User: The target is 4a-hydroxytetrahydrobiopterin dehydratase from the Terrabacteria group.

Target sequence: MKRLNEYEVEERLEGLAEWRVVDDEIVRVYTLDSFPAALDFVQEVGSIAEHLNHHPRIIIDHKNVTLAATTHDSGGLTSKDFELAEACDAI

Starting nanobody, numbered sequentially along the chain: QVQLQESGGGLVQPGGSLRLSCAASGFPVRNHKLSWVRQAPGEGREWVSSIGAGIGSTYYADSVKGRFTIARDNVKNTLYLLMDSLKSDDTAVYYCAKTKTMAKNAINADYWGQGTQVTVSS

Predicted structure:
């Protein structure tokens, strides 16, 4: 899987306004209305991750869900990370 | 191709019961938030009930809580609304919807069924 350069990352982020780059990851915090709603959201994320065979780091803190994506085998960000982010933003 | 097809509506007396069905195709019902939304004549759409992805947490509007039950059959890929103790105020077209989990508006949906008419009348 091809690691994206800084220009390619910037281009892919144009459609992902609430995601930001932190080190070698892209990260977003989603705020749900309640803890059960946060769990429901995480279930949808899980289904997307399985379909894409690409899995984010997921942190559930009450009604806040943090998703962080990177491609370990490539040592940075790839198109897979952005495909995941785009799909999760459509939940 | 995503499709949602409602059935089971009809004419029923006050206090009666109905079961609505929504057959889904093009996606597994287990993976998405699904909702029932109704529209009475001359009114806007009103959210009725939702079931979340996975475990399937259930949510109800105050107007139907305790009388209606949302359920899902993952094998038949079908959503249900079991309606008990029906009142004239429940008269509406009932829509099955694949709704967005993150949307603040409870009736924000990617896909809608065609609707099924429920009429509660003496």
């Amino acid at each position: 899987m091809k690691r994206l350069n800084e220009y390619e990352v910037e281009e892919r982020l144009e459609g992902l306004a609430e995601w930001r780059v932190v080190d070698d990851e892209i990260v977003r915090v989603y705020t749900l209305d309640s803890f059960p709603a946060a769990l429901d959201f995480v279930q949808e994320v899980g289904s997307i991750a399985e379909h894409l065979n690409h899995h984010p780091r997921i942190i559930i803190d009450h009604k806040n869900v943090t998703l962080a994506a990177t491609t370990h085998d490539s040592g940075g960000l790839t198109s897979k990370d952005f495909e995941l982010a785009e799909a999760c933003d459509a939940i | 191709q995503v499709q949602l097809q409602e059935s089971g509506g009809g004419l029923v007396q006050p206090g009666g019961s109905l079961r609505l069905s929504c057959a889904a195709s093009g996606f597994p019902v287990r993976n998405h938030k699904l909702s029932w939304v109704r529209q009475a004549p001359g009114e806007g759409r009103e959210w009725v009930s939702s079931i979340g992805a996975g475990i399937g947490s259930t949510y109800y509007a105050d107007s139907v809580k305790g009388r209606f039950t949302i359920a899902r059959d993952n094998v038949k890929n079908t959503l249900y609304l079991l309606m008990d103790s029906l009142k004239s105020d429940d008269t509406a077209v009932y829509y099955c919807a694949k709704t967005k989990t993150m949307a603040k508006n409870a009736i924000n949906a990617d896909y809608w069924g065609q609707g099924t008419q429920v009429t509660v009348s003496s």

Reply: Every structure and binding effect here comes from computed models of the complex, not from measurement.

User: What does leucine in place of the binder's Asn31 do?

Reply: Asn31, in CDR1, rests against the target's Ser47 and hydrogen-bonds to it. The predicted effect is negative, so the starting design remains the incumbent, the best so far. The mutant has no reliable placement on the target, possibly because leucine's side chain cannot supply that bond.

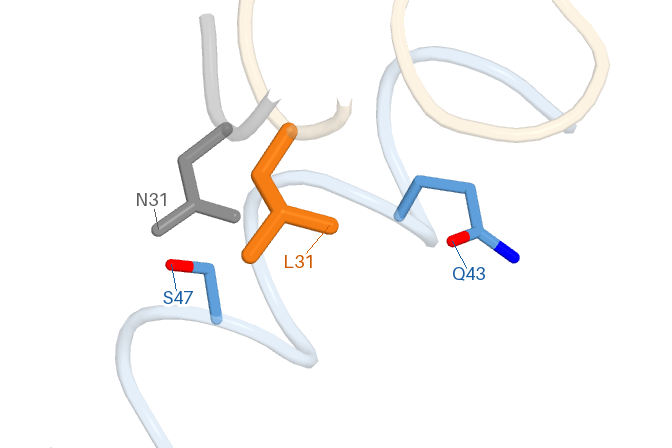
Leucine (orange) in place of Asn31 (gray), with the target's Gln43 and Ser47 in blue. These views use one predicted model apiece and draw its polar contacts as dashes; the discussion ignores those that don't recur across predictions.

User: And proline in place of Met102?

Reply: This CDR3 methionine lies against the target's Tyr30, Leu32, Phe41 and Ile91. The mutant scores below the incumbent, and its position is uncertain. Proline probably reaches too little of this hydrophobic patch, and it also constrains the backbone.

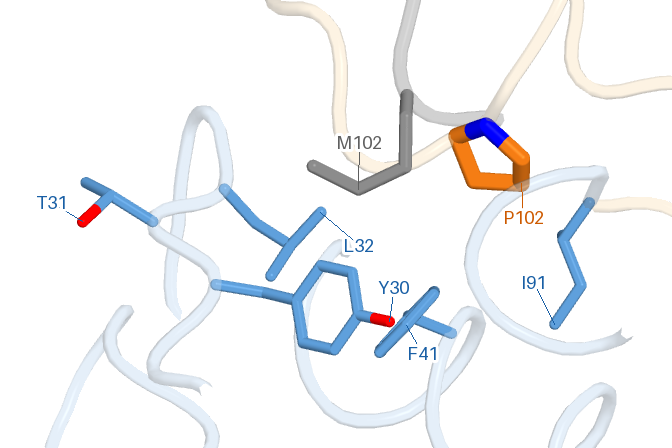
Proline in place of Met102, with the target's Tyr30, Leu32, Phe41 and Ile91.

User: What about arginine in place of Lys33?

Reply: Lys33, in CDR1, only grazes the target's Glu44. There is a large predicted gain, and this mutant becomes the incumbent. Arginine's contact with Glu44 is just as marginal, and the binder's Thr101 stops touching the target's Ile91, so the contacts do not explain the gain.

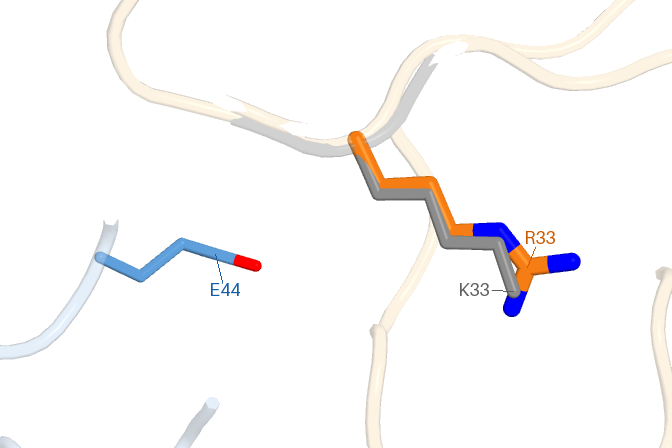
Arginine in place of Lys33, with the target's Glu44.

User: How does leucine in place of Met102 fare?

Reply: In the incumbent, Met102 meets the target's Tyr30, Leu32, Phe41 and Ile91, and its backbone hydrogen-bonds to that of Ile91. The mutant scores far above the incumbent and replaces it, carrying Arg33 and Leu102 forward. Leucine keeps the backbone bond and trades Leu32 for the target's Asp89, while the binder's Lys100 gains contact with Ile91. A branched, less flexible side chain may fit this patch more snugly.

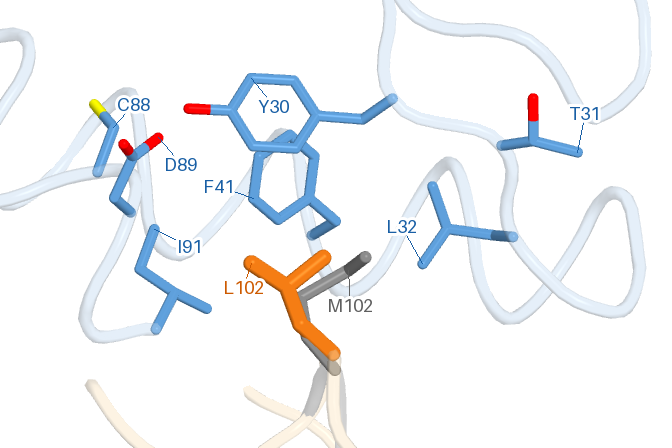
Leucine in place of Met102, with the target's Tyr30, Leu32, Phe41, Asp89 and Ile91.

User: What happens with phenylalanine in place of Leu102?

Reply: Leu102 nestles among the target's Tyr30, Phe41, Asp89 and Ile91. The mutation is expected to hurt badly, so leucine stays. No dependable arrangement of the complex emerges. Phenylalanine is hydrophobic too, but its rigid ring may be too bulky for the space.

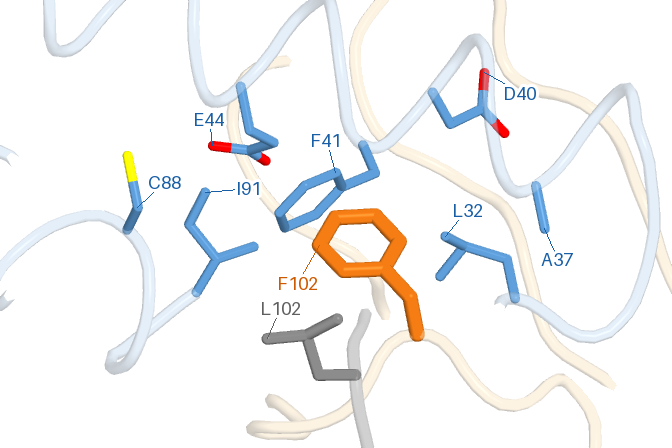
Phenylalanine in place of Leu102, with the target's Leu32, Phe41, Cys88 and Ile91.

User: And arginine in place of Lys100?

Reply: Lys100, in CDR3, hydrogen-bonds to the backbone of the target's Ala90 and leans on Ile91. The predicted loss is large, and lysine is kept. The binder shifts on the target, leaving arginine without a consistent partner. Since the charge is unchanged, lysine's slimmer tip or particular reach probably matters.

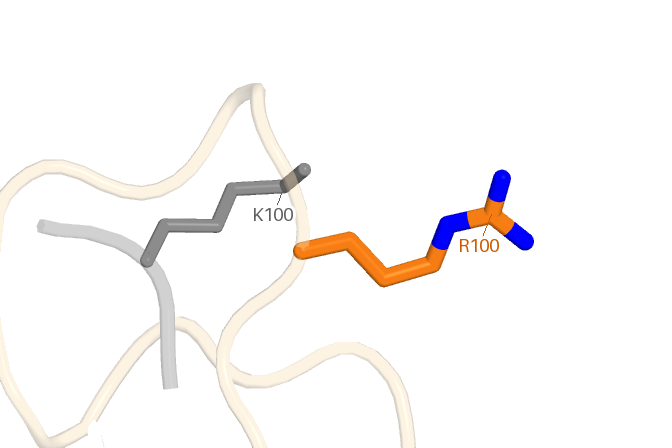
Arginine in place of Lys100, with the old binder superimposed on the new pose.

User: What about proline in place of Leu102?

Reply: Besides covering the hydrophobic patch, Leu102 shares a backbone hydrogen bond with the target's Ile91. By the model, this mutant is much less likely to bind than the incumbent. It cannot be placed with confidence. Proline lacks a backbone NH and restricts the loop's shape, which could disturb both the bond and the packing.

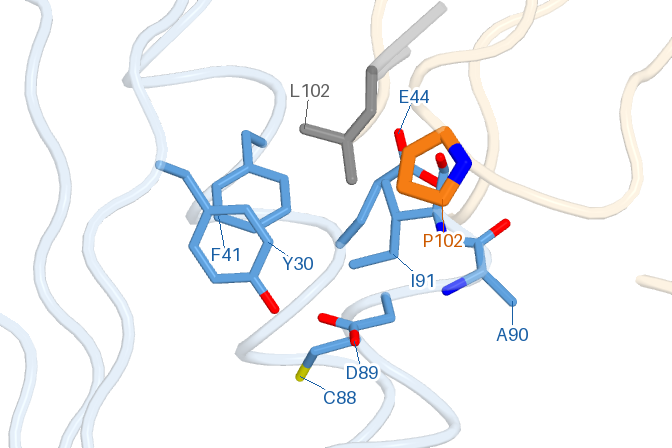
Proline in place of Leu102, overlaid on the earlier pose, with the target's Tyr30, Phe41, Asp89 and Ile91.

User: What does leucine in place of Asn31 do in the current incumbent?

Reply: Asn31 still touches and hydrogen-bonds to the target's Ser47. Here the predicted effect is strongly negative, and asparagine stays. The binding geometry is again unresolved. A loss in both backgrounds suggests that the serine's hydroxyl favors a polar partner.

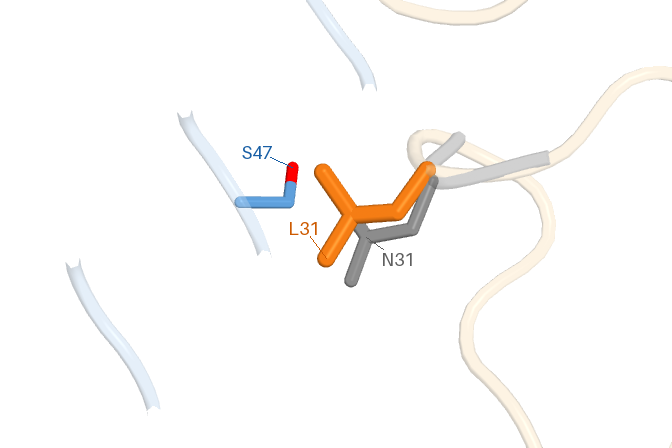
Leucine in place of Asn31, overlaid on the earlier pose, with the target's Ser47.

User: And alanine in place of Leu102?

Reply: The leucine side chain reaches the target's Tyr30, Phe41, Asp89 and Ile91. Alanine scores far below it and is not kept. The model settles on no clear complex, plausibly because a methyl group leaves most of the patch uncovered.

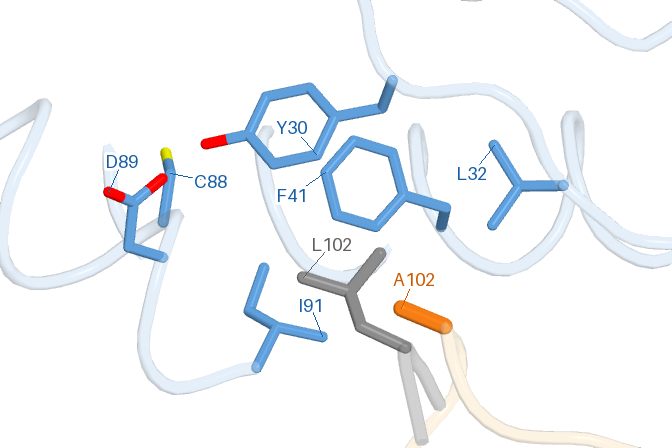
Alanine in place of Leu102, with the target's Tyr30, Phe41, Asp89 and Ile91.

User: How about histidine in place of Leu102?

Reply: Apart from Asp89, leucine's partners on the target are aromatic or aliphatic. Histidine brings a large predicted loss, so the incumbent stands. Its contacts cannot be read reliably, but a flat, polar ring is probably a poor match for these largely nonpolar surroundings.

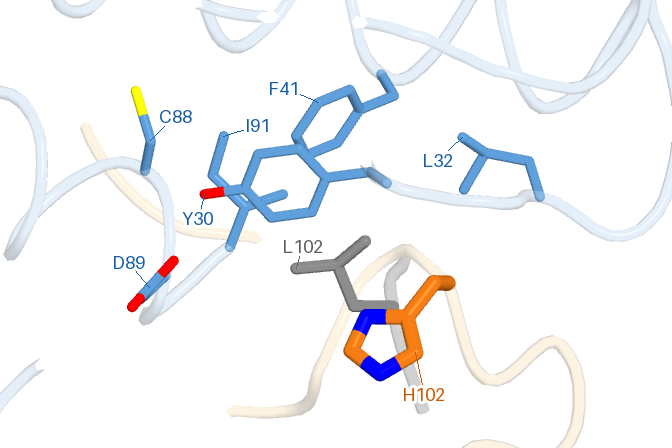
Histidine in place of Leu102, with the target's Tyr30, Phe41, Asp89 and Ile91.

User: What does leucine in place of Thr101 do?

Reply: Thr101, in CDR3, sits against the target's Phe41 and hydrogen-bonds to Glu44. The predicted effect is about neutral, and the incumbent keeps threonine. Leucine gives up that bond but touches the target's Leu32, Asp40 and Phe41, and the binder's Arg33 gains a backbone hydrogen bond with Glu44. The new interactions may roughly repay the lost one.

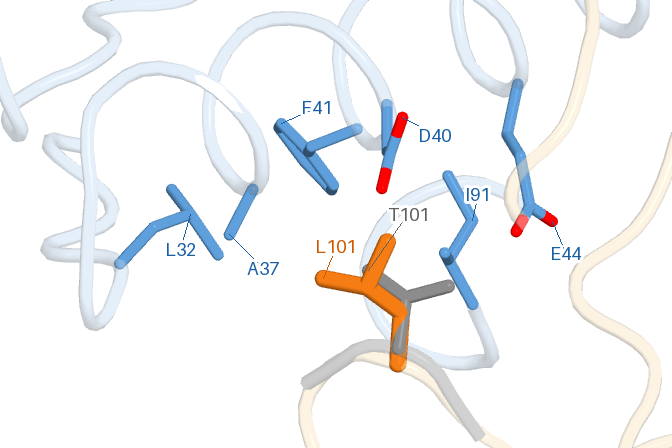
Leucine in place of Thr101, with the target's Leu32, Asp40, Phe41 and Glu44.

User: And valine in place of Lys100?

Reply: Lys100 lies along the target's Ile91 and bonds to the Ala90 backbone. Valine is expected to hurt considerably and is set aside. The mutant has no trustworthy docked position. Valine is short and has no side-chain donor, so it presumably cannot replace the link to Ala90.

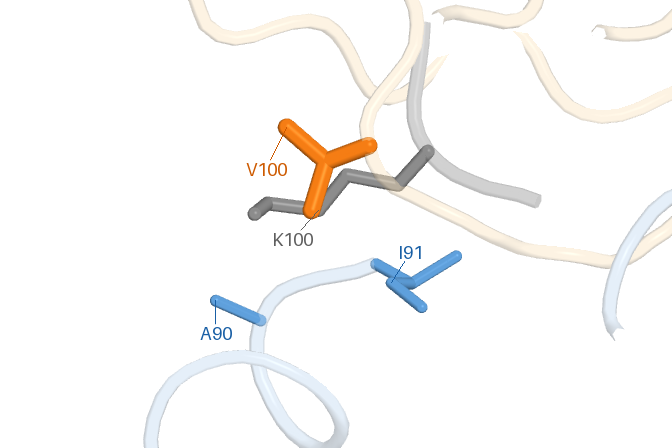
Valine in place of Lys100, overlaid on the earlier pose, with the target's Ala90 and Ile91.

User: What about arginine in place of Tyr59?

Reply: Tyr59, in CDR2, hydrogen-bonds to the target's Asp40. The mutant scores far below the incumbent, and how it would sit is unclear. Although arginine can pair with aspartate, tyrosine's rigid ring may position a donor more precisely than a flexible charged chain does.

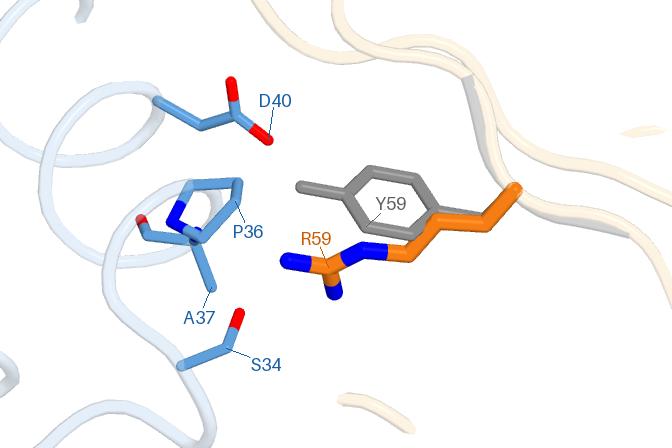
Arginine in place of Tyr59, overlaid on the earlier pose, with the target's Pro36, Ala37 and Asp40.

User: How does serine in place of Gly52 fare?

Reply: Gly52, in CDR2, just brushes the target's Asp40. The model makes this mutant much less likely to bind, so glycine remains. No firm orientation is found. There may be no room for a side chain, or the loop may need glycine's backbone freedom.

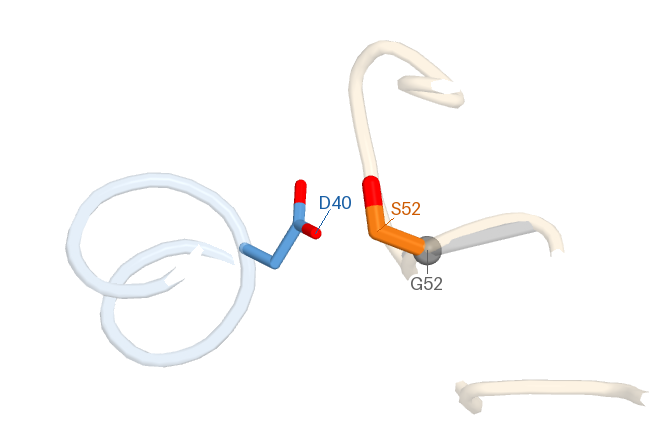
Serine in place of Gly52, overlaid on the earlier pose, with the target's Asp40.

User: And methionine in place of Thr101?

Reply: Threonine contacts the target's Phe41 and bonds to Glu44. The predicted effect is strongly negative, leaving the incumbent unchanged. Methionine touches the target's Asp40, Phe41 and Ile91, but the Glu44 bond goes, as does the one from the binder's Ser57 to Asp40. Leucine also forfeits the Glu44 bond yet scores about level, so the difference may lie in methionine disturbing Ser57 without gaining the Arg33 bond.

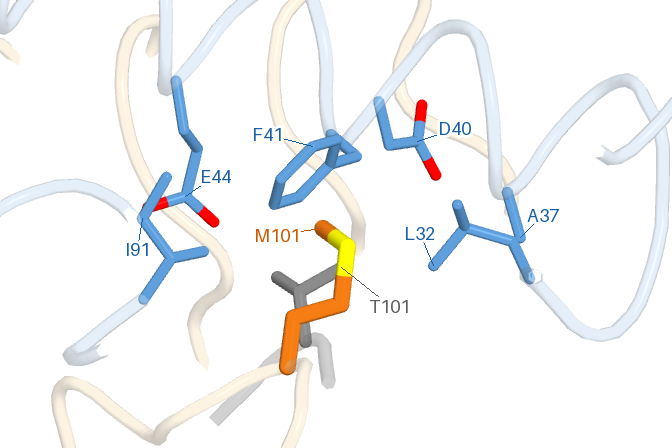
Methionine in place of Thr101, with the target's Asp40, Phe41, Glu44 and Ile91.

User: What happens with phenylalanine in place of Ala53?

Reply: Ala53, in CDR2, rests on the target's Glu44. The result is a large predicted loss, and alanine is retained. The complex is too uncertain to show new contacts, but the ring probably crowds the target's helix where a methyl group fits.

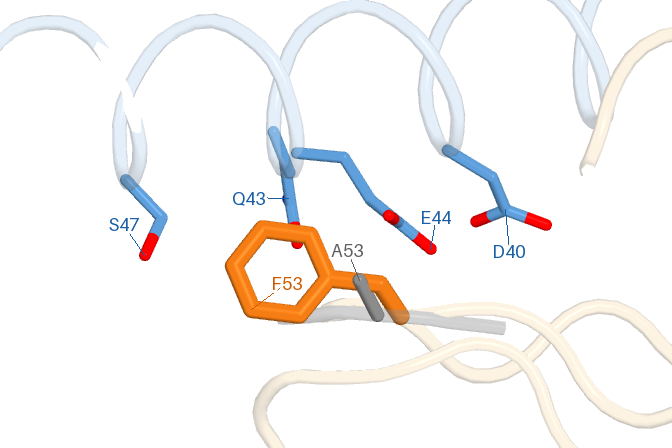
Phenylalanine in place of Ala53, with the target's Asp40, Gln43, Glu44 and Ser47.

User: Which design ranks highest overall?

Reply: The one with arginine in place of Lys33 and leucine in place of Met102. It scores far above the start, and its interface is confidently predicted.

Its sequence: QVQLQESGGGLVQPGGSLRLSCAASGFPVRNHRLSWVRQAPGEGREWVSSIGAGIGSTYYADSVKGRFTIARDNVKNTLYLLMDSLKSDDTAVYYCAKTKTLAKNAINADYWGQGTQVTVSS

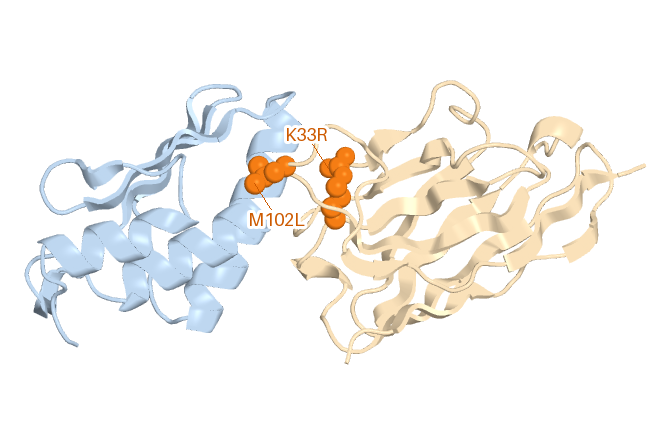
The whole final complex, with the target pale blue, the binder pale orange, and the Arg33 and Leu102 side chains as orange spheres.

User: What does this target want from a binder?

Reply: The predictions favor a medium-sized, branched hydrophobic side chain at binder position 102, against the target's Tyr30, Phe41, Asp89 and Ile91, with a backbone bond to Ile91. Leucine outranks methionine there, while phenylalanine, histidine, alanine and proline all fall far below leucine. Nearby, they favor lysine at 100, reaching the target's Ala90 backbone, over arginine or valine. Position 101 accepts threonine or leucine, but methionine is expected to hurt.

Along the target's helix, the favored design offers hydrogen-bonding side chains: Asn31 for the target's Ser47, and Ser57 and Tyr59 for its Asp40, though Ser57 is never itself mutated. Arginine is preferred to lysine at binder position 33, for reasons the contacts leave open. The predictions also favor keeping the binder's Gly52 and Ala53 small, and avoiding leucine at 31 and arginine at 59.